Shaping a minibinder against S-adenosylmethionine decarboxylase

A histidine sits in the middle of a helical patch on the S-adenosylmethionine decarboxylase proenzyme from Actinomycetes, with a glutamate one turn away on either side and nonpolar side chains close by. This patch was the site for a 65-residue minibinder. Every statement about binding here is a prediction drawn from a modeled interface, and neither structures nor outcomes were measured.

Target sequence: MTAEPAPVGTFAGRHVLAELSGVAPEKLNDIPFLRDALTQALVAADATVCQVIAHRFQPQGATVLALLAESHASIHTYPEIGAAFVDVFTCGVRADPEVAVHLLAEALGAMADSVSVVDRGREPAHHRR

Starting binder: SIKKRIAEELLKEADRKIKQKKVSKDNPPVYLALRVALKFFKKRDYRLSEKFAIMTLRQLAKLPN

Predicted structure:
């Protein structure tokens, strides 16, 4: 089987939103670790990671954003309560954002307390059946 | 249930491949997927358990013999 074609012209995506809890605070301040954990989860989920940027907050906490070939992913950490917000949005059919979210949670040693899967855009009529 | 049996068989196959290929416990792509599959199996979420067992097998297939 040749490589799957990109879903050019398809206005459809899947957005997975999660709240993570029970994470050791030092992991939630460790930007190199967060960058690596997010990137590895996205690659394992068949996403193509184009760029990763991170911002450290005072007195603690971080945001890591990943630009994907077909969208984005992010994590926003709150070390003071051992929690984080995660969102992964992908377009097309190859990348699986639900996989990415659960792999990221496992890498952090987190519980994924609230996971929402939202299908976005407009699907062709045949795919709805 | 049928979904439970499918997840069980995939997890057994993943365990066999891990032993066959002597995969290090410090191999995050394989072991993270496996742990997620086992967590969902314990929670009786066999849809997600199966999904991550398949993911574990895909990660194992990428490794050399």
């Amino acid at each position: 089987m040749t490589a799957e074609p990109a879903p050019v012209g398809t206005f459809a995506g899947r957005h997975v939103l999660a709240e993570l809890s029970g994470v050791a605070p030092e992991k939630l301040n460790d930007i190199p670790f967060l960058r690596d954990a997010l990137t590895q989860a996205l690659v394992a989920a068949d996403a193509t990671v184009c760029q990763v940027i991170a911002h450290r907050f005072q007195p603690q906490g971080a945001t890591v954003l990943a630009l994907l070939a077909e969208s984005h992913a992010s994590i926003h950490t709150y070390p003071e309560i051992g929690a984080a917000f995660v969102d992964v949005f992908t377009c097309g059919v190859r990348a699986d954002p639900e996989v990415a979210v659960h792999l990221l949670a496992e890498a952090l040693g987190a519980m994924a307390d609230s996971v929402s899967v939202v299908d976005r855009g407009r699907e062709p009529a045949h795919h709805r059946r | 249930s049928i979904k439970k049996r499918i997840a069980e068989e995939l997890l057994k196959e993943a365990d066999r491949k891990i032993k066959q290929k002597k995969v290090s416990k410090d191999n995050p792509p394989v072991y993270l997927a496996l742990r997620v599959a086992l967590k969902f199996f314990k929670k009786r979420d066999y849809r997600l358990s199966e999904k991550f067992a398949i993911m574990t097998l895909r990660q194992l297939a990428k490794l050399p013999n």

The histidine was target H102, flanked by E98 and E106. From the binder's second helix, R35 and K39 formed salt bridges with E106, L32 lay against target E106 and A107, V36 against H102 and E106, and F40 against H102. From its third helix, R47 paired with target E98, L48 rested on the same glutamate, and K51 bridged target D96 and E98 while leaning on V99. Binder F52 covered target V99, H102 and L103, and M55 met target A44. Each trial made replacements in the working design, the best binder so far, and was judged against it.

Trial 1 combined A33→G with K51→T, and the binder was predicted to bind more weakly. Position 33 only grazed target L103 before and after. Threonine, short and neutral, lost the lysine's salt bridges with target D96 and E98. That loss is a likely cause, though glycine can also loosen a helix.

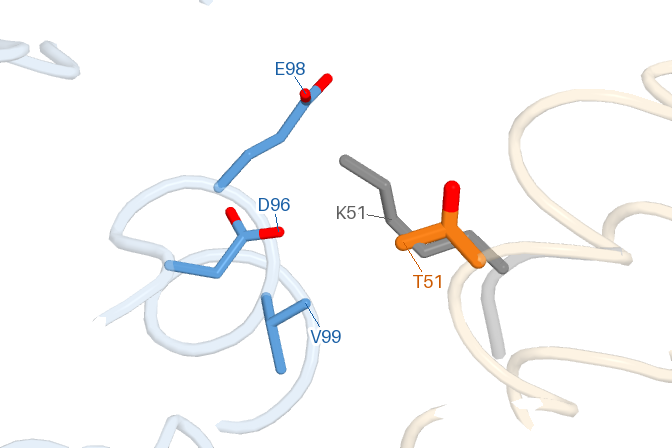
K51→T beside target D96, E98 and V99, with the old side chain gray, the new one orange and target residues blue. Only one of the repeated predictions is pictured each time, with dashes for its possible hydrogen bonds; a bond that most other predictions lack is treated as absent in the text.

In trial 2, P28→Q and K39→V weakened predicted binding. The glutamine merely brushed target Q40, where proline had made no lasting contact, while valine gave up the salt bridge with target E106. A faint polar touch was probably poor payment for a charge pair.

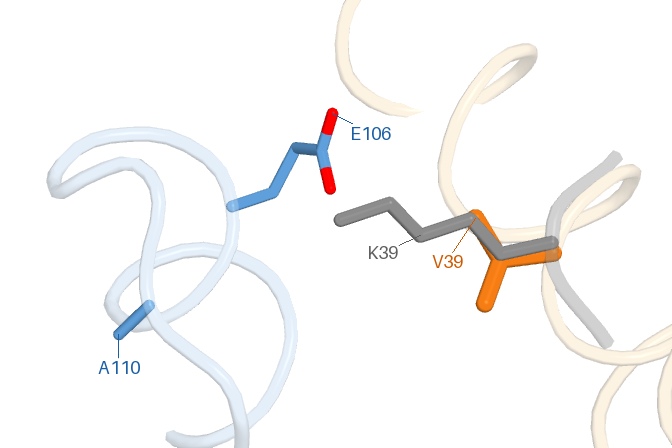
K39→V with target E106 and A110.

Trial 3 paired K39→F with L48→A and was predicted to bind far more weakly. The variant could not be placed reliably on the target, so its contacts are unknown. Phenylalanine lacks the charge that had suited target E106, and alanine has little surface to lay against target E98. Either could have mattered.

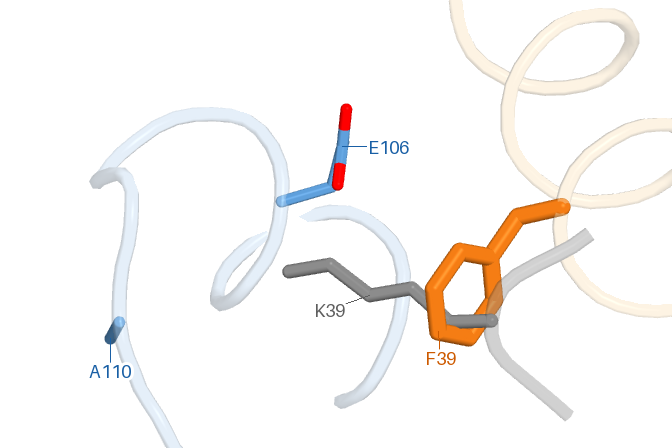
K39→F near target E106 and A110.

With R35→D and F52→Y, trial 4 was predicted to bind more weakly. Aspartate put a negative charge beside target E106, turning a salt bridge into a likely repulsion. Tyrosine kept the ring's contacts with target V99, H102 and L103, but binder V36 and F40 came away from H102. Contacts gained by binder P28 and P29 apparently did not compensate.

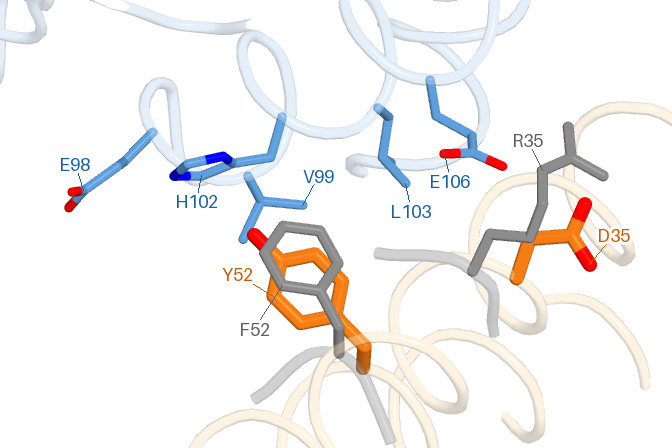
F52→Y and R35→D against target E98, V99, H102, L103 and E106.

Trial 5 made the single replacement K51→R, which lowered predicted affinity. Arginine kept the salt bridge with target D96 and the contact with V99, but no longer paired with E98. The charge was unchanged, so lysine's slimmer end group may simply fit better between these acids.

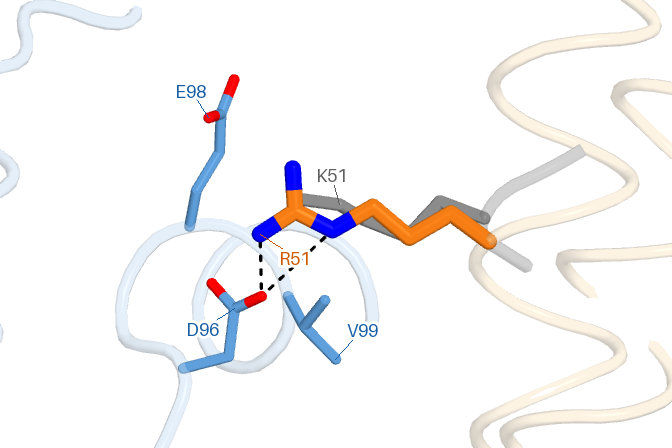
K51→R among target D96, E98 and V99.

F40→T and K51→Y came together in trial 6, and predicted binding was much weaker. No dependable model of the complex emerged. The replacements removed both the ring resting on target H102 and the charge facing target D96 and E98, and their effects cannot be separated.

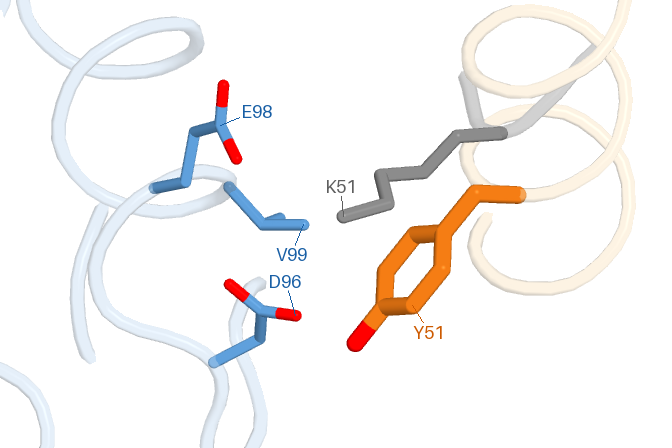
K51→Y with target D96, E98 and V99.

Trial 7 introduced L32→Y and V36→R, giving a binder predicted to bind far more weakly. Its position on the target was uncertain. Valine had been tucked against target H102 and E106, and a long, charged arginine may have been hard to accommodate there, even with a glutamate nearby. This trial alone could not distinguish that from an effect of the tyrosine.

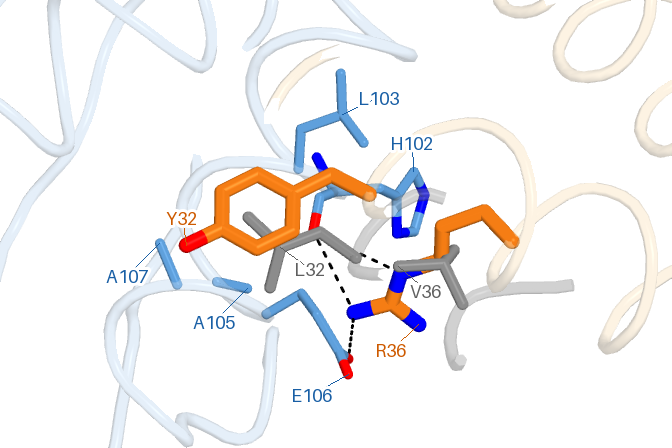
V36→R and L32→Y along target H102, L103, A105, E106 and A107.

For trial 8, K39→Y and L48→H brought a large drop in predicted affinity, again without a trustworthy bound structure. Tyrosine cannot reproduce the lysine's salt bridge with target E106, and histidine put a polar ring where leucine had lain on target E98. As in trial 3, changing these positions together may have loosened the hold on both glutamates.

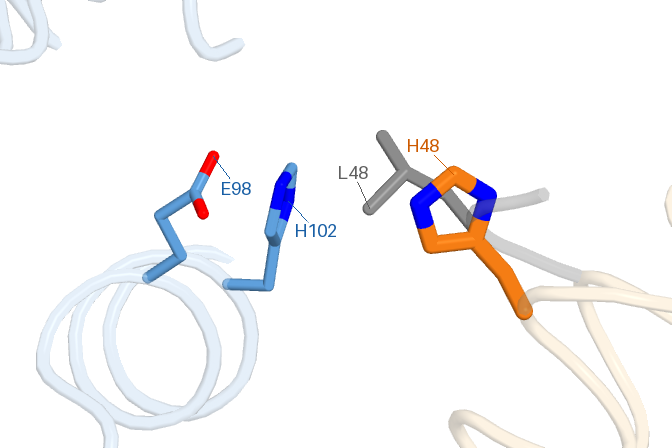
L48→H near target E98 and H102.

Trial 9 tested L48→E, and predicted binding stayed about the same. The glutamate lost the leucine's contact with target E98, as might be expected of like charges. Meanwhile binder P28 and L32 settled against target Q40, and P29 against target A44. Either the leucine contributed little or these gains offset its loss. The replacement was not kept.

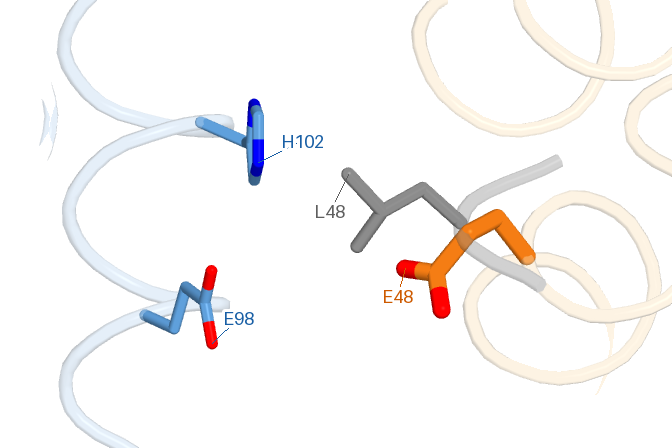
L48→E beside target E98 and H102.

The binder of trial 10, carrying F40→Y and R47→N, was predicted to bind more weakly. Tyrosine hydrogen-bonded to target H102 in place of the earlier packing, and binder V36 also lost touch with that histidine. The shorter, neutral asparagine dropped the salt bridge with target E98. The new hydrogen bond seems to have been worth less than what was given up.

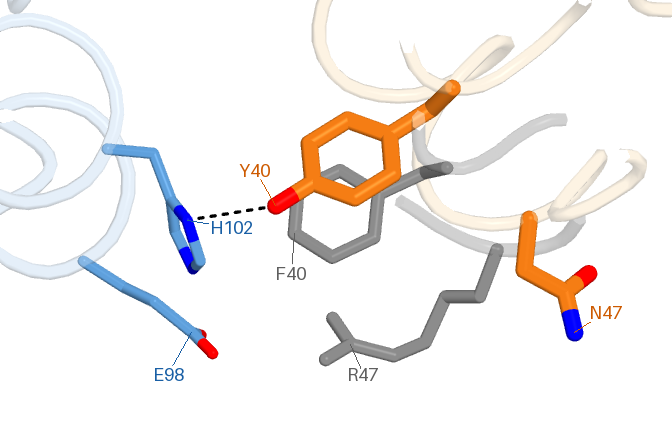
F40→Y and R47→N with target E98 and H102.

In trial 11, K39→H alone weakened predicted binding. Histidine is shorter than lysine and mostly uncharged at neutral pH, and it made no stable contact with the target. With no second replacement to cloud the result, this suggested that the salt bridge from binder position 39 to target E106 mattered.

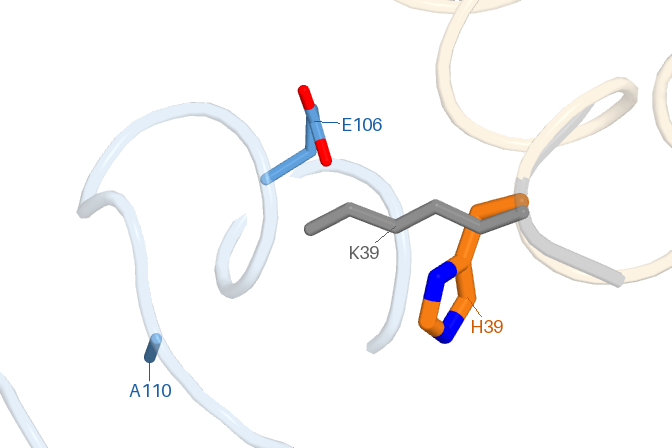
K39→H near target E106 and A110.

Trial 12 isolated F52→Y, which was predicted to bind more weakly. The ring still lay on target V99, H102 and L103 and even added a hydrogen bond to H102, though binder K51 slipped off V99. A hydroxyl must shed water to enter a largely nonpolar spot, and that cost may have exceeded the return. The starting binder remained the working design.

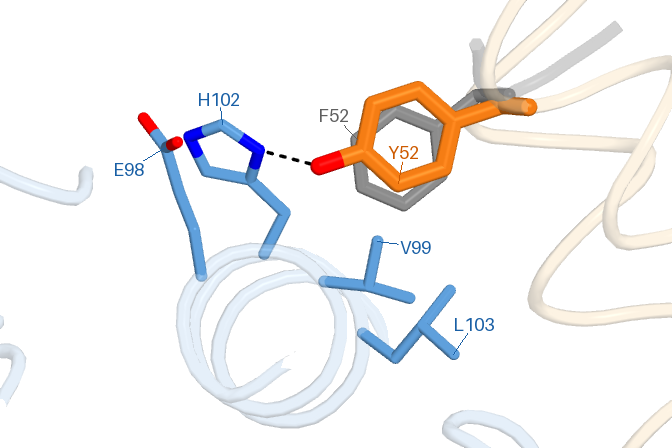
F52→Y against target E98, V99, H102 and L103.

Trial 13 combined P29→I with L32→Y, and the binder was predicted to bind more tightly. Proline had only skimmed target Q40, whereas isoleucine nestled against target A44 and L103, nonpolar partners for a branched hydrocarbon. Tyrosine kept the leucine's contacts with target E106 and A107. The contacts point toward the isoleucine, but neither replacement was tested alone. Both entered the working design, and tyrosine's acceptance here made V36→R the likelier problem in trial 7.

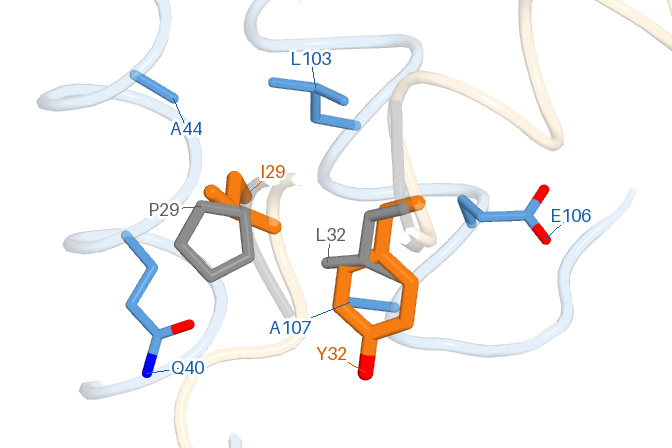
L32→Y and P29→I with target Q40, A44, L103, E106 and A107.

In trial 14, P28→K and K39→R tightened predicted binding. The new lysine had no lasting contact with the target, where proline had grazed Q40, and arginine preserved the salt bridge with target E106. The contacts do not explain the gain. Arginine's broad end group may pair better with this glutamate, or extra positive charge may suit an acidic site. Both replacements were carried forward.

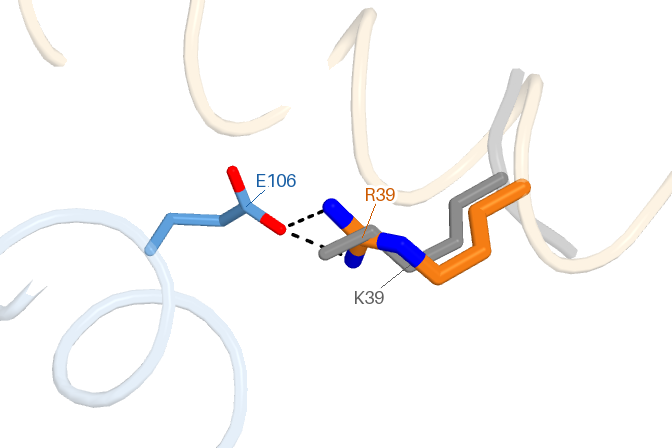
K39→R facing target E106.

Trial 15 paired A14→V with F52→H and was predicted to bind far more weakly. Binder position 14, in the first helix, stayed clear of the target. Histidine still met target V99, H102 and L103, but binder M55 left L103 and reached target A45, while binder Q59 hydrogen-bonded to the backbone of target A44. A smaller, more polar ring probably served this nonpolar patch poorly despite having the same neighbors.

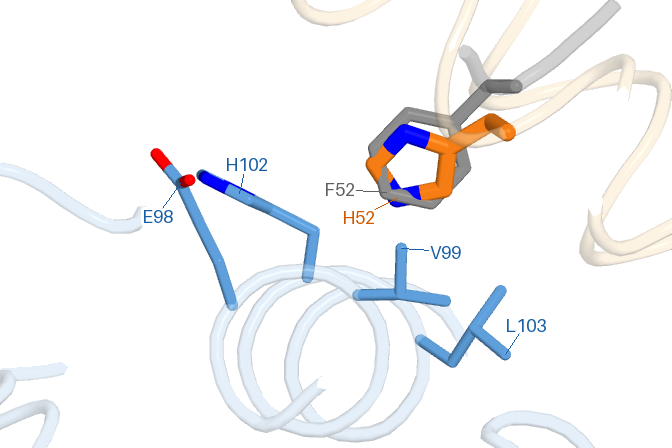
F52→H among target E98, V99, H102 and L103.

With K51→R and F52→H in trial 16, predicted affinity fell sharply. Arginine paired with both target D96 and E98 this time, but also came near the like charge of target R14. Histidine kept the phenylalanine's neighbors, and binder M55 again lost target L103. The resemblance to trial 15 cast suspicion on the histidine, though arginine may have added to the cost.

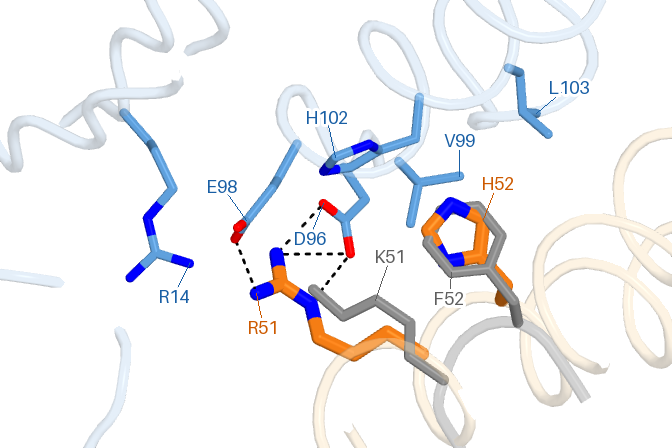
K51→R and F52→H with target R14, D96, E98, V99, H102 and L103.

Trial 17 made the single replacement V36→L, and the result was predicted to bind more tightly. Leucine retained the valine's contacts with target H102 and E106 and extended to L103. Its extra carbon plausibly filled space against the target helix without bringing in a charge, as arginine had at this position. L36 joined the working design.

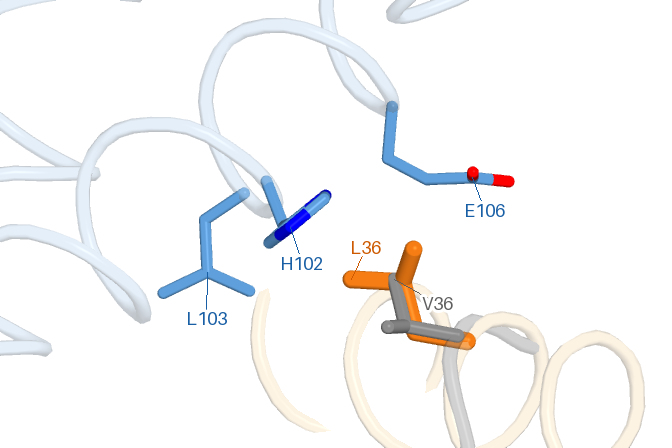
V36→L against target H102, L103 and E106.

Trial 18 tested F52→H by itself, and predicted binding was far weaker. The binder no longer had a reliable placement on the target. Here the histidine alone accounted for the drop, supporting the inference that the surface formed by target V99, H102 and L103 prefers a fully nonpolar ring.

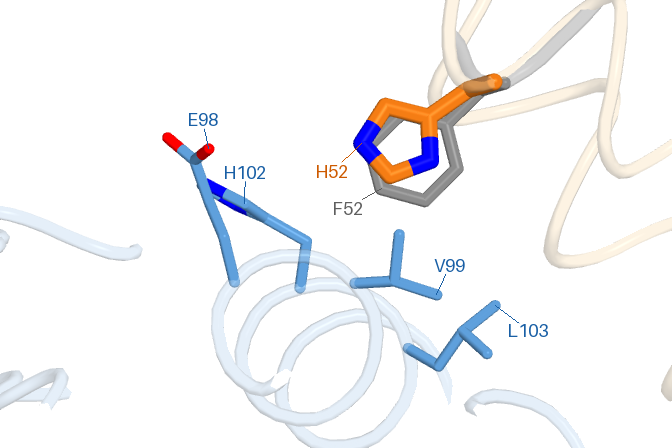
F52→H laid onto the earlier design's pose, with target E98, V99, H102 and L103.

Trial 19 repeated A14→V and F52→H, now alongside L36, and this binder was predicted to bind far more weakly. Its bound arrangement was too uncertain to read contacts from. The valine, at a position that had been away from the interface, evidently did not make up for the loss of phenylalanine.

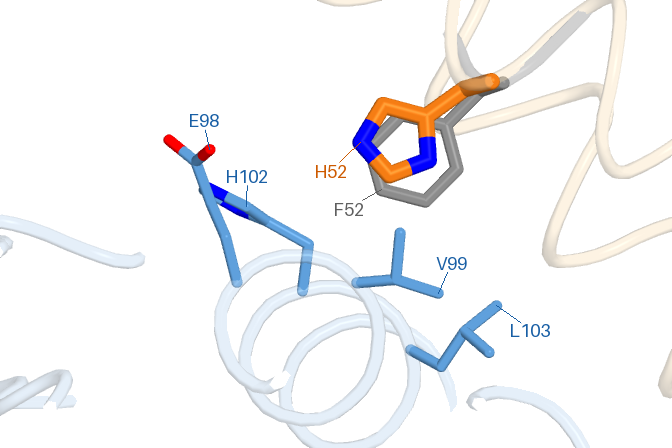
F52→H overlaid on the earlier design's pose, near target E98, V99, H102 and L103.

The best design overall was that of trial 17, which carried P28→K, P29→I, L32→Y, V36→L and K39→R. It was predicted to bind far more tightly than the starting binder, with a confidently modeled interface.

Final binder: SIKKRIAEELLKEADRKIKQKKVSKDNKIVYYALRLALRFFKKRDYRLSEKFAIMTLRQLAKLPN

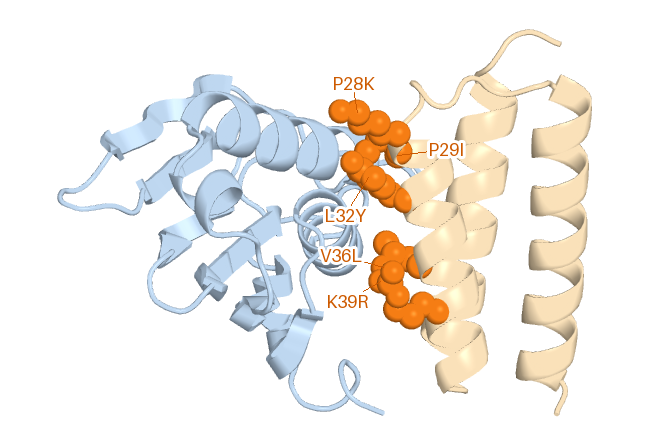
The whole final complex, with the target pale blue, the binder pale orange and side chains that differ from the start as orange spheres.

For this target, the predictions favor a nonpolar center bordered by positive charges. At the center, binder position 52 preferred phenylalanine over target V99, H102 and L103, and position 36 did better with a leucine long enough to reach L103. Around them in the final model, binder F40 rested on target H102, and M55 on target A44, V99 and L103. Binder I29 and Y32, favored as a pair, extended the packing, with I29 ending up on target Q40 and A44 and Y32 on target E106 and A107.

At the border, the favored side chains are long and basic: binder R35 and R39 for target E106, R47 for target E98, and lysine in preference to arginine at 51 for target D96 and E98. Binder R58 also paired with target D46, though it was never varied, and position 48 tolerated glutamate. The predictions argue against removing or reversing the charges that face the target's acids, and probably against a charged residue at 36. They argue most clearly against a polar ring at 52, where tyrosine was costly despite its hydrogen bond and histidine was far more so.